# A nanobody against a YHS domain protein

The starting design was a nanobody (VHH) set against helices and loops of a YHS domain protein from an Anaerolineales bacterium. All structures and binding outcomes described here were computed, and none came from an assay.

Target sequence: MSQLNLANNLAVHGYDVVAYFDNTPKVGDPVLSVEHGGAVYYFANADNKQRFEANPAQFVPAYGGWCAYAMSEGKQFDIDPRSFKIVNGRLHLFYDGVGGRTIDFWNESEVDRIKKAEAVWQNN

Starting nanobody: QVQLVESGGGLVQAGGSLRLSCAASGSVSTIISTGWYRQAPGKERELVAAIFPSLDLTYYADSVKGRFTISRDNAKNTVYLQMNSLKPEDTAVYYCAATSSIGLRDYWGQGTQVTVSS

Predicted complex (target, then binder):
Amino acid sequence: MSQLNLANNLAVHGYDVVAYFDNTPKVGDPVLSVEHGGAVYYFANADNKQRFEANPAQFVPAYGGWCAYAMSEGKQFDIDPRSFKIVNGRLHLFYDGVGGRTIDFWNESEVDRIKKAEAVWQNN
Amino acid sequence: QVQLVESGGGLVQAGGSLRLSCAASGSVSTIISTGWYRQAPGKERELVAAIFPSLDLTYYADSVKGRFTISRDNAKNTVYLQMNSLKPEDTAVYYCAATSSIGLRDYWGQGTQVTVSS
Repeated sequence: MSQLNLANNLAVHGYDVVAYFDNTPKVGDPVLSVEHGGAVYYFANADNKQRFEANPAQFVPAYGGWCAYAMSEGKQFDIDPRSFKIVNGRLHLFYDGVGGRTIDFWNESEVDRIKKAEAVWQNN
Repeated sequence: QVQLVESGGGLVQAGGSLRLSCAASGSVSTIISTGWYRQAPGKERELVAAIFPSLDLTYYADSVKGRFTISRDNAKNTVYLQMNSLKPEDTAVYYCAATSSIGLRDYWGQGTQVTVSS
């Protein structure tokens, strides 16, 4: 079974996974939550919670919520919830810290990185 | 806790070389990335080079590509910045920074001065 990137069962550091598809990362409200697939998701508003409930698979992050770049190298790195990209209709999240932003390295070779990350994730 | 101590700074003439060292102590097995930053007077701190050992990934700012090399000695828990073909515009305080996998916390060294005279 693939391990999800959770902190006390909470996904994406409590950011609203639906809001990313409106191109604005938003901190979710703990009172607006849904449990799905062993993870707890918070939402910034009731509409986003309802959108998630209607189709959770569309909004859950790729690669269990781990850094997409690190996943392409077979590693599990935590992410900065503000470092994101929608790729092929799925939320992708990235590490952003002392060593720089892995989204920048991802963008340099995205086609190859997608193939590698998909292969690693499917073999879990 | 991770502690970082930089060394190797100094005064050097343009075209010369220096090797900076960033020695790590404490919970060193938790370090996932190490970066060298620099800050010249009146300027913002900028990332110069970084290394992610487990990803086999190194990064260099455009201004230093081909002149600077970052490397790591696992036995000594030390990250090096080899600076060749130095220019006066490389003059700055150079800082080592590292991220620990525990809580993804960042740690910073005290800085070491590099001065390149023309």

Numbering runs sequentially along each chain, not by an antibody scheme, and all mutations were in the binder.

In the binder's CDR2, Leu55 lay against target Tyr69, Ala70, Glu73, Lys75 and Phe77. Nearby, Ala50 met target Gly99, Phe52 met target Phe77, Tyr95 and Gly99, and Ser54 met target Lys75. Binder Leu57 and Tyr59 shared target Phe105.

Binder Tyr37, Ala97, Thr99 and Asp106 gathered around Val98 in a target loop. Binder Ser33 and Thr99 hydrogen-bonded to target Tyr95, and binder Leu104 rested on target Asp78.

## Ala50 to Ile and Leu55 to Gly

The predicted effect of Ala50 to Ile with Leu55 to Gly was to reduce binding greatly from that of the starting design. No reliable pose emerged. Glycine removed the side chain spanning the target's Tyr69 and Phe77, while isoleucine may have crowded target Gly99. Either could have been responsible.

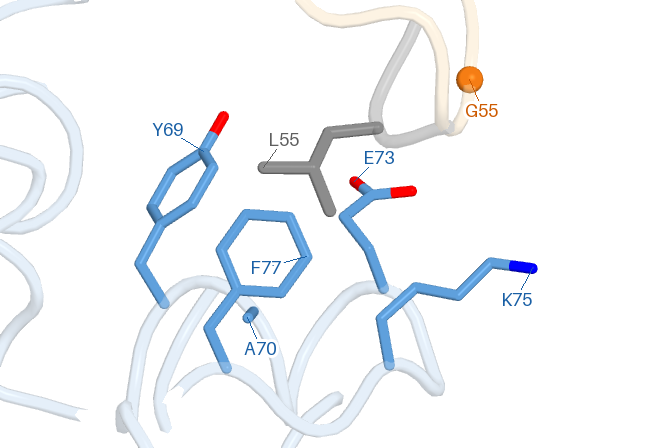
Leu55 to Gly is overlaid on the earlier pose, with the old side chain gray, the new residue orange, and target Tyr69, Ala70, Glu73, Lys75 and Phe77 blue. Only one of the repeated predictions is pictured each time, with dashes for its possible hydrogen bonds; the discussion ignores those that don't recur across predictions.

## Ile32 to Met

The Ile32 to Met mutant seemed, by prediction, to bind far more strongly than the starting design and became the best design so far. In CDR1, isoleucine had only grazed target Tyr95, whereas methionine packed against both Tyr95 and Phe77. Its longer, flexible side chain may have reached these rings more easily in this pose. Binder Ser33 also gained a hydrogen bond to the target backbone at Val98, although binder Phe52 left target Phe77.

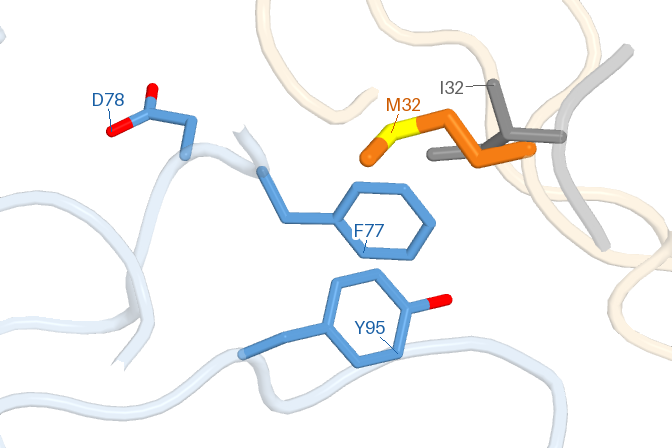
Ile32 to Met is shown beside target Phe77, Asp78 and Tyr95.

## Ala50 to Tyr and Ser54 to Asp

With Ala50 to Tyr and Ser54 to Asp, predicted binding improved over the best design so far, and both were carried forward alongside Met32. Where alanine had met only target Gly99, tyrosine also covered Gly100 and Phe105 and hydrogen-bonded to the backbone of Arg101. Asp54 kept little of serine's contact with target Lys75, and the pose shifted. Glycines leave a backbone exposed to a flat ring, which plausibly suited tyrosine, but the mutations were not tested separately.

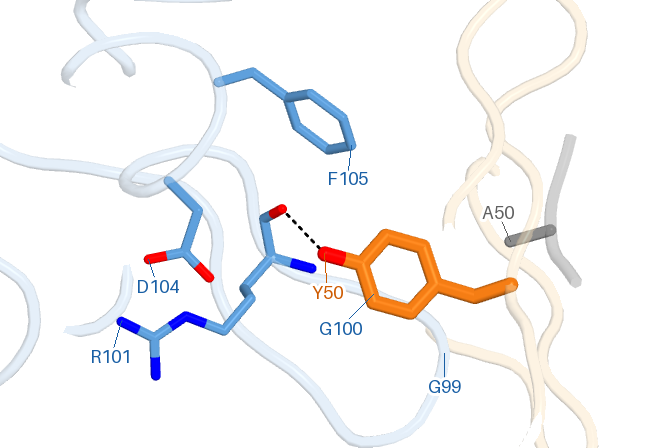
Ala50 to Tyr is shown with target Gly99, Gly100, Arg101 and Phe105.

## Met32 to Ile and Ser33 to Asp

Introduced into the best design so far, Met32 to Ile and Ser33 to Asp produced a large loss in predicted binding. Isoleucine kept methionine's aromatic partners. Aspartate retained serine's hydrogen bonds to target Tyr95 and the Gly99 backbone but lost the one to Gly100. Binder Thr34 and Tyr50 also lost bonds to the target backbone, suggesting a poorer fit along that loop.

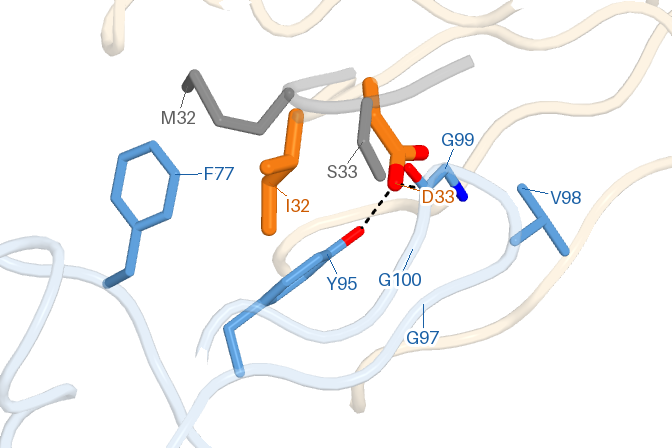
Ser33 to Asp and Met32 to Ile appear with target Phe77, Tyr95, Gly99 and Gly100.

## Ser33 to Asp and Asp54 to Ala

What Ser33 to Asp and Asp54 to Ala did to predicted binding was to weaken it sharply against the best design so far. Asp33 held target Tyr95 but lacked serine's bonds to the Gly99 and Gly100 backbone. Ala54 exchanged a faint contact with target Lys75 for packing on Phe77, while binder Tyr50 lost target Arg101 and Phe105. The new packing apparently could not offset these losses.

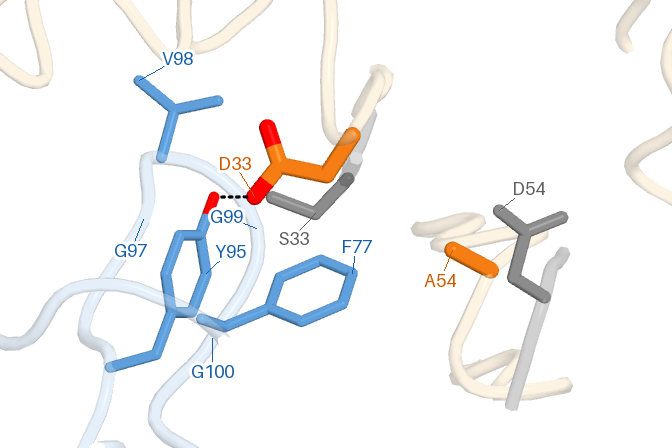
Ser33 to Asp and Asp54 to Ala appear with target Phe77, Tyr95, Gly99 and Gly100.

## Gly35 to Ser, Ile102 to Leu, Gly103 to Arg and Asp106 to Ala

This quadruple mutant was predicted to bind far less strongly than the best design so far and could not be placed with confidence. Previously, Gly35 had brushed target Gly99, Ile102 had met target Trp66, and the Gly103 backbone had bonded to target Asp78. Alanine could not reproduce the side-chain hydrogen bond between Asp106 and the target's Val98 backbone, one possible cost among several.

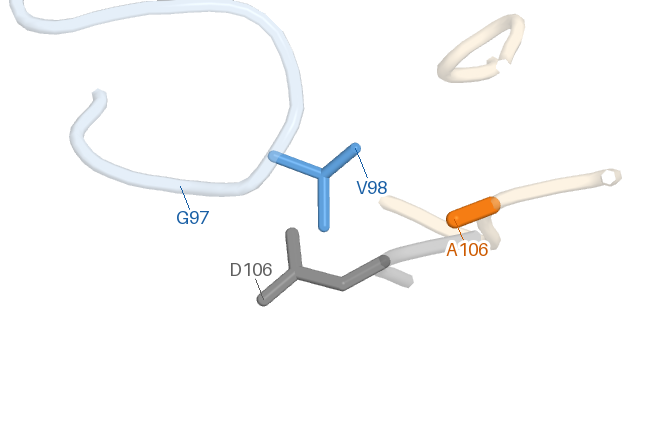
Asp106 to Ala is shown near target Gly97 and Val98.

## Tyr50 to Trp, Thr58 to Arg, Ile102 to Phe and Asp106 to Ser

With these four mutations, computed binding deteriorated severely relative to the best design so far. Tryptophan lacked the hydroxyl with which Tyr50 could bond to target Arg101, and may have been too bulky. The other mutations altered residues touching target Phe105, Trp66 and Val98. Without a dependable pose, the cause remained open.

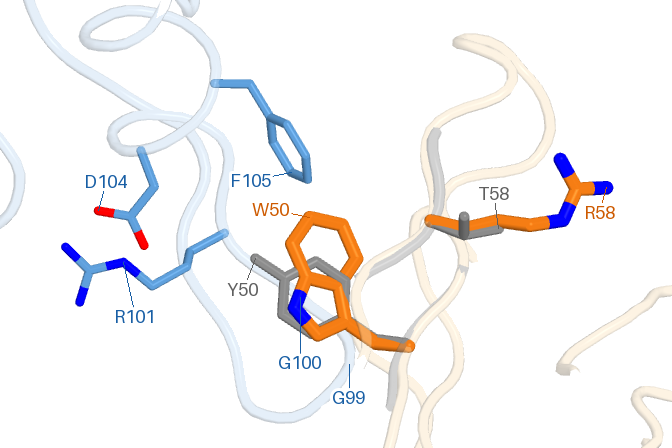
Tyr50 to Trp and Thr58 to Arg are overlaid on the earlier pose near target Gly99, Gly100, Arg101 and Phe105.

## Ser33 to Asp

Introduced alone into the best design so far, Ser33 to Asp produced a large predicted loss in binding, and the complex could not be modelled reliably. Serine had hydrogen-bonded to target Tyr95 and to the backbone of Gly99 and Gly100. Its small hydroxyl can both donate and accept, so a larger, charged acceptor probably fitted poorly among these particular neighbours.

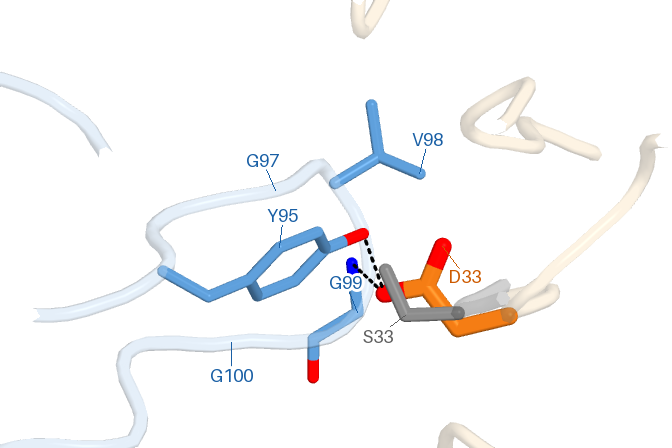
Ser33 to Asp is shown with target Tyr95 and Gly97 through Gly100.

## Leu55 to Ile, Ser100 to Arg, Ser101 to Arg and Gly103 to Thr

The computed effect of these mutations was to leave binding far weaker than in the best design so far, with the pose uncertain. Leu55 had packed against target Tyr69, Glu73 and Phe77, while the three CDR3 residues had bonded through their backbones to target Tyr95 or Asp78. Bulkier side chains may have disturbed those bonds by reshaping the binder's loop.

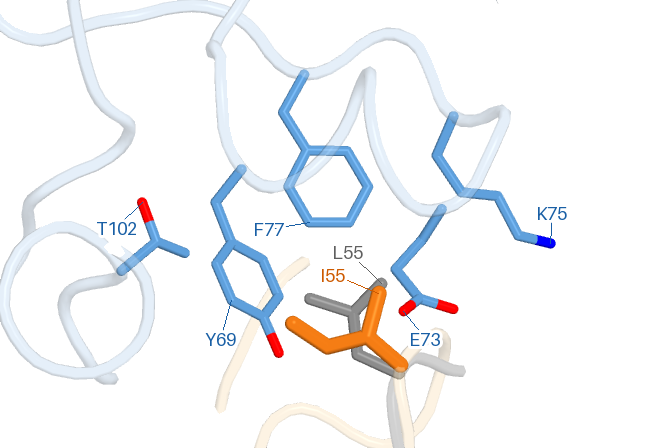
Leu55 to Ile is overlaid on the earlier pose beside target Tyr69, Glu73, Lys75 and Phe77.

## Ser33 to Asp and Leu104 to Asp

The mutant combining Ser33 to Asp with Leu104 to Asp appeared in the model to bind much more weakly than the best design so far. No trustworthy pose was found. Leu104 had lain against a target patch including Asp78, Asp80 and Asp96, where another carboxylate might be repelled. However, Ser33 to Asp had already caused a large loss alone.

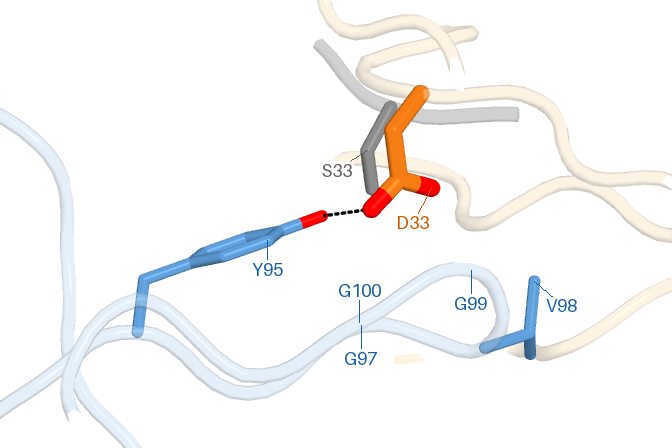
Ser33 to Asp appears beside target Tyr95 and Gly97 through Gly100.

## Thr34 to His and Tyr59 to Leu

For Thr34 to His with Tyr59 to Leu, predicted binding fell far below that of the best design so far. Thr34 had made a backbone-to-backbone hydrogen bond with target Gly99, and Tyr59 had only skimmed target Phe105. Neither side chain had touched the target much, so the contacts did not explain the loss, and the mutant's pose was unresolved.

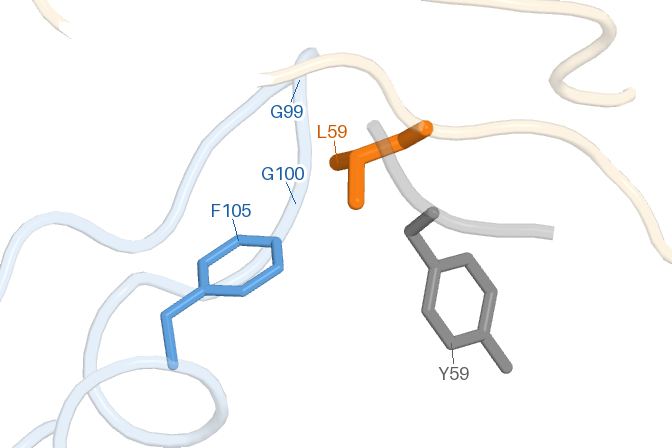
Tyr59 to Leu is shown with target Gly99, Gly100 and Phe105.

## Ser33 to Gly, Ala97 to Leu, Ser100 to Thr and Gly103 to Ala

Placed in the best design so far, these mutations produced a steep loss in computed binding and left no convincing pose. Glycine removed the hydrogen-bonding hydroxyl of Ser33, and leucine may have overfilled the space where Ala97 met target Val98. The other two changed residues whose backbones had bonded to target Tyr95 and Asp78.

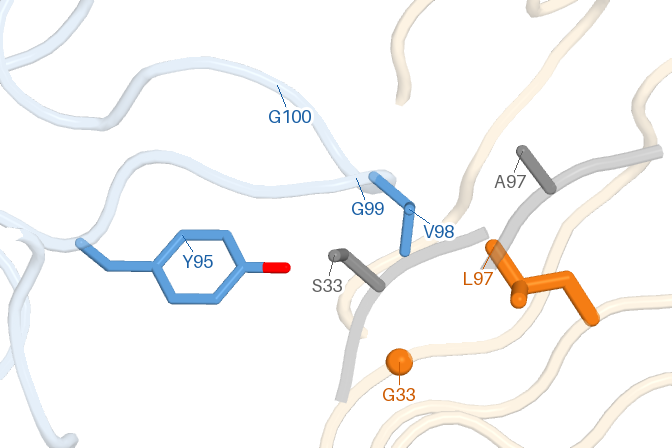
Ser33 to Gly and Ala97 to Leu appear with target Tyr95, Val98, Gly99 and Gly100.

## Ser33 to Leu and Tyr50 to Leu

The effect of Ser33 to Leu with Tyr50 to Leu was to cut predicted binding drastically relative to the best design so far. Both original side chains had hydrogen-bonded to the target backbone between Gly99 and Arg101. Leucine side chains cannot do so, a plausible explanation, though no firm pose was available to support it.

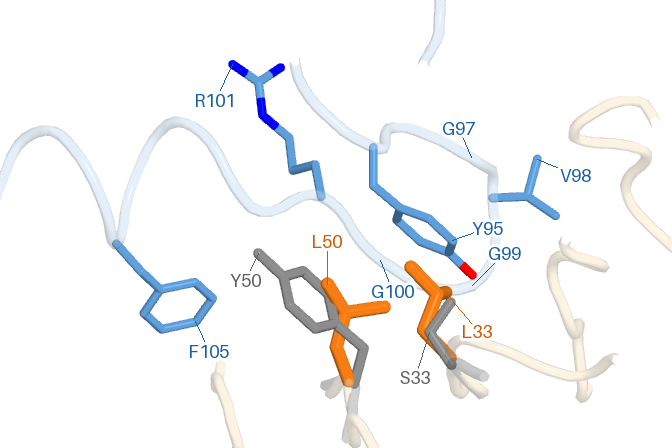
Ser33 to Leu and Tyr50 to Leu are overlaid on the earlier pose near target Tyr95, Gly97 through Arg101, and Phe105.

## Met32 to Ile and Tyr50 to Ala

The double reversion, Met32 to Ile and Tyr50 to Ala, was predicted to bind far less strongly than the best design so far. Isoleucine still met target Phe77 and Tyr95, but alanine kept only target Gly99 among tyrosine's partners. The pose shifted, and binder Ser33 lost its packing and hydrogen bond at Gly99, suggesting a looser hold on the target loop.

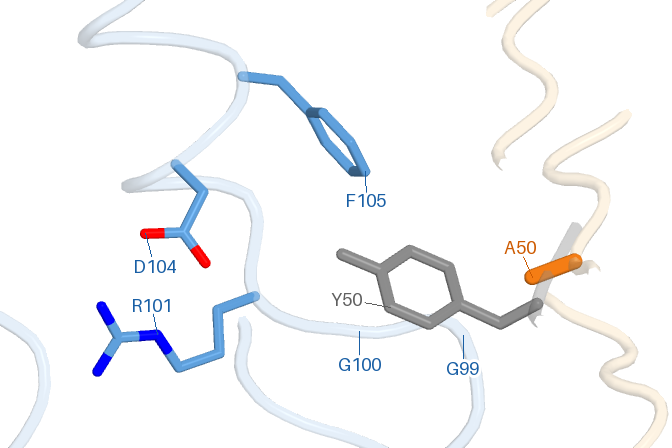
Tyr50 to Ala is shown with target Gly99, Gly100, Arg101 and Phe105.

## Leu55 to Trp and Asp106 to Phe

With Leu55 to Trp and Asp106 to Phe, modelled binding deteriorated greatly from the best design so far, and the binder's placement became uncertain. Leucine had fitted against target Tyr69, Glu73 and Phe77, and aspartate had bonded to the target's Val98 backbone. Large rings may have crowded either site, and phenylalanine offered no replacement for that bond.

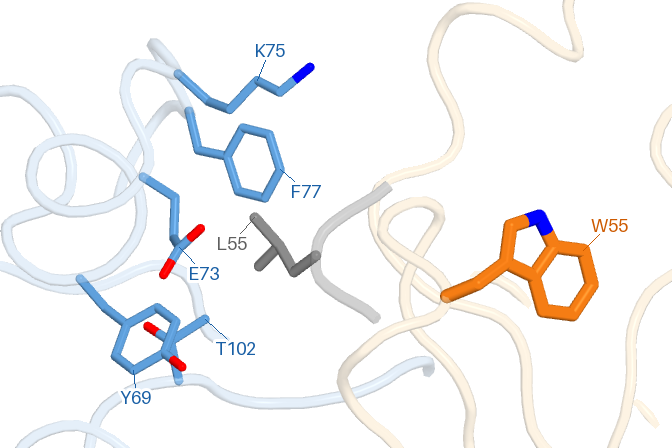
Leu55 to Trp is overlaid on the earlier pose beside target Tyr69, Glu73, Lys75 and Phe77.

## Met32 to Ile

Made alone in the best design so far, Met32 to Ile produced a large loss in predicted binding. Both side chains packed against target Phe77 and Tyr95, so their partners did not explain the difference. Binder Ser33 and Asp106 lost hydrogen bonds to the target backbone at Gly100 and Val98 respectively, suggesting that the branched isoleucine acted indirectly.

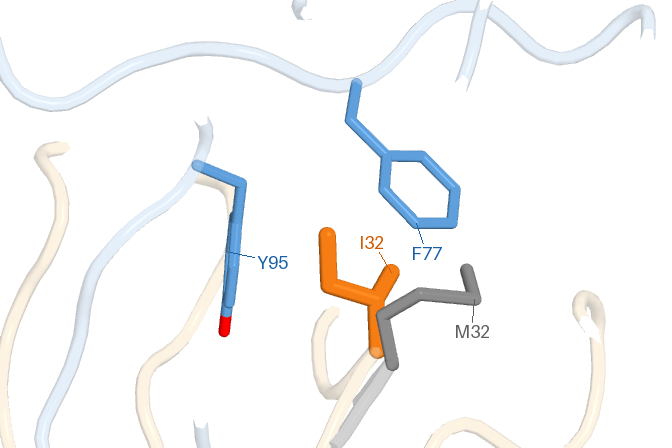
Met32 to Ile is shown against target Phe77 and Tyr95.

## Ser33 to Arg, Phe52 to Gln, Leu57 to Val and Ala97 to Tyr

What these mutations did to computed binding was to reduce it heavily relative to the best design so far. No credible pose resulted. Arginine and tyrosine may have been too large where Ser33 and Ala97 had met the target loop. Glutamine removed a ring whose partners included target Phe77 and Tyr95, and valine shortened the reach toward target Tyr69 and Phe105.

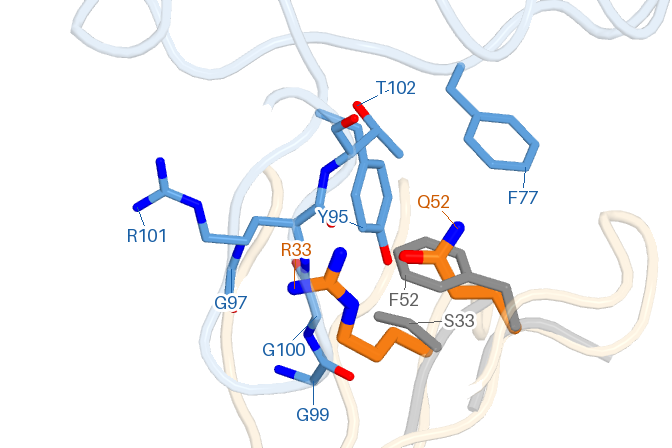
Ser33 to Arg and Phe52 to Gln are overlaid on the earlier pose near target Phe77, Tyr95 and Gly99 through Thr102.

## Met32 to Ile, Ser33 to Asp, Tyr50 to Ala and Leu104 to Asn

This quadruple mutant seemed, by prediction, to bind more strongly than the best design so far, and replaced it. In a shifted pose, Asp33 kept serine's hydrogen bonds to target Tyr95 and Gly99, lost that to Gly100, and added packing on Val98. Ile32 retained target Phe77 and Tyr95, Ala50 kept only target Gly99, and Asn104 largely withdrew from the acidic patch that leucine had covered. Binder Asp54 gained target Phe77, and binder Leu55 regained target Ala70.

Three of these mutations had featured in large predicted losses. Relative to the mutant pairing Ile32 with Asp33, only Ala50 and Asn104 were new. Together they may have freed the binder to settle where aspartate fitted, although their separate roles were not established.

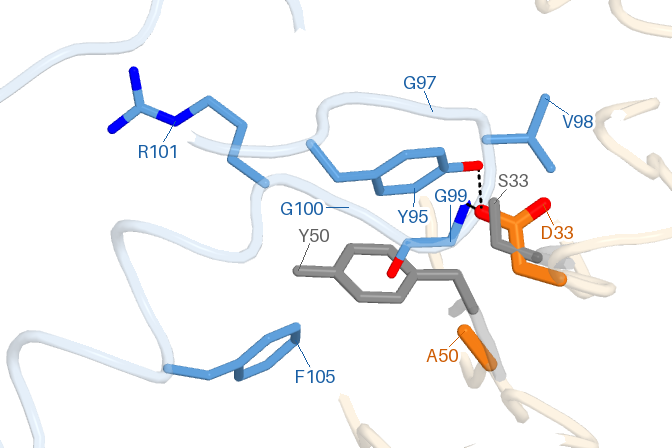
Ser33 to Asp and Tyr50 to Ala appear with target Tyr95, Gly97 through Arg101, and Phe105.

## The resulting design: Ser33 to Asp, Ser54 to Asp and Leu104 to Asn

That last mutant was the best overall, with a confidently modelled interface and far better predicted binding than the start. Binder positions 32 and 50 had returned to their original residues, leaving Asp33, Asp54 and Asn104 as the net changes.

Final nanobody: QVQLVESGGGLVQAGGSLRLSCAASGSVSTIIDTGWYRQAPGKERELVAAIFPDLDLTYYADSVKGRFTISRDNAKNTVYLQMNSLKPEDTAVYYCAATSSIGNRDYWGQGTQVTVSS

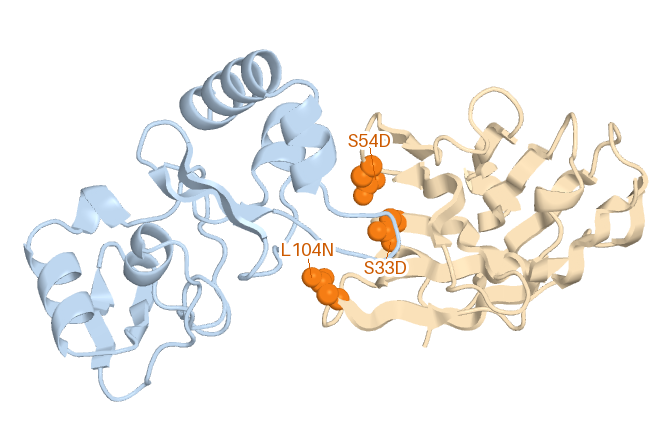
The final complex is shown with the target pale blue, the binder pale orange, and side chains that differ from the start as orange spheres.

## What the target wanted from a binder

The predictions favored a close, partly polar fit around target Tyr95, Val98 and Gly99. Binder position 33 called for a compact hydrogen-bonding side chain: serine in the design with Met32 and Tyr50, or aspartate when accompanied by Ile32, Ala50 and Asn104. Position 32 supplied hydrophobic packing on target Phe77 and Tyr95, while binder Tyr37, Thr99, Asp106 and a small Ala97 enclosed target Val98.

The favored designs also kept hydrophobic and aromatic side chains in CDR2, with Phe52 on target Tyr95, Leu55 across target Tyr69, Glu73 and Phe77, and Leu57 and Tyr59 by target Phe105.

The predictions disfavored glycine, leucine or arginine at binder position 33, extra bulk at 97, and replacement of Leu55 or Asp106, although all of these were tested only alongside other mutations. They also argued against moving residues singly between the two favored arrangements: Ile32 and Asp33 each greatly weakened predicted binding in the Tyr50 design, yet both belonged to the best one.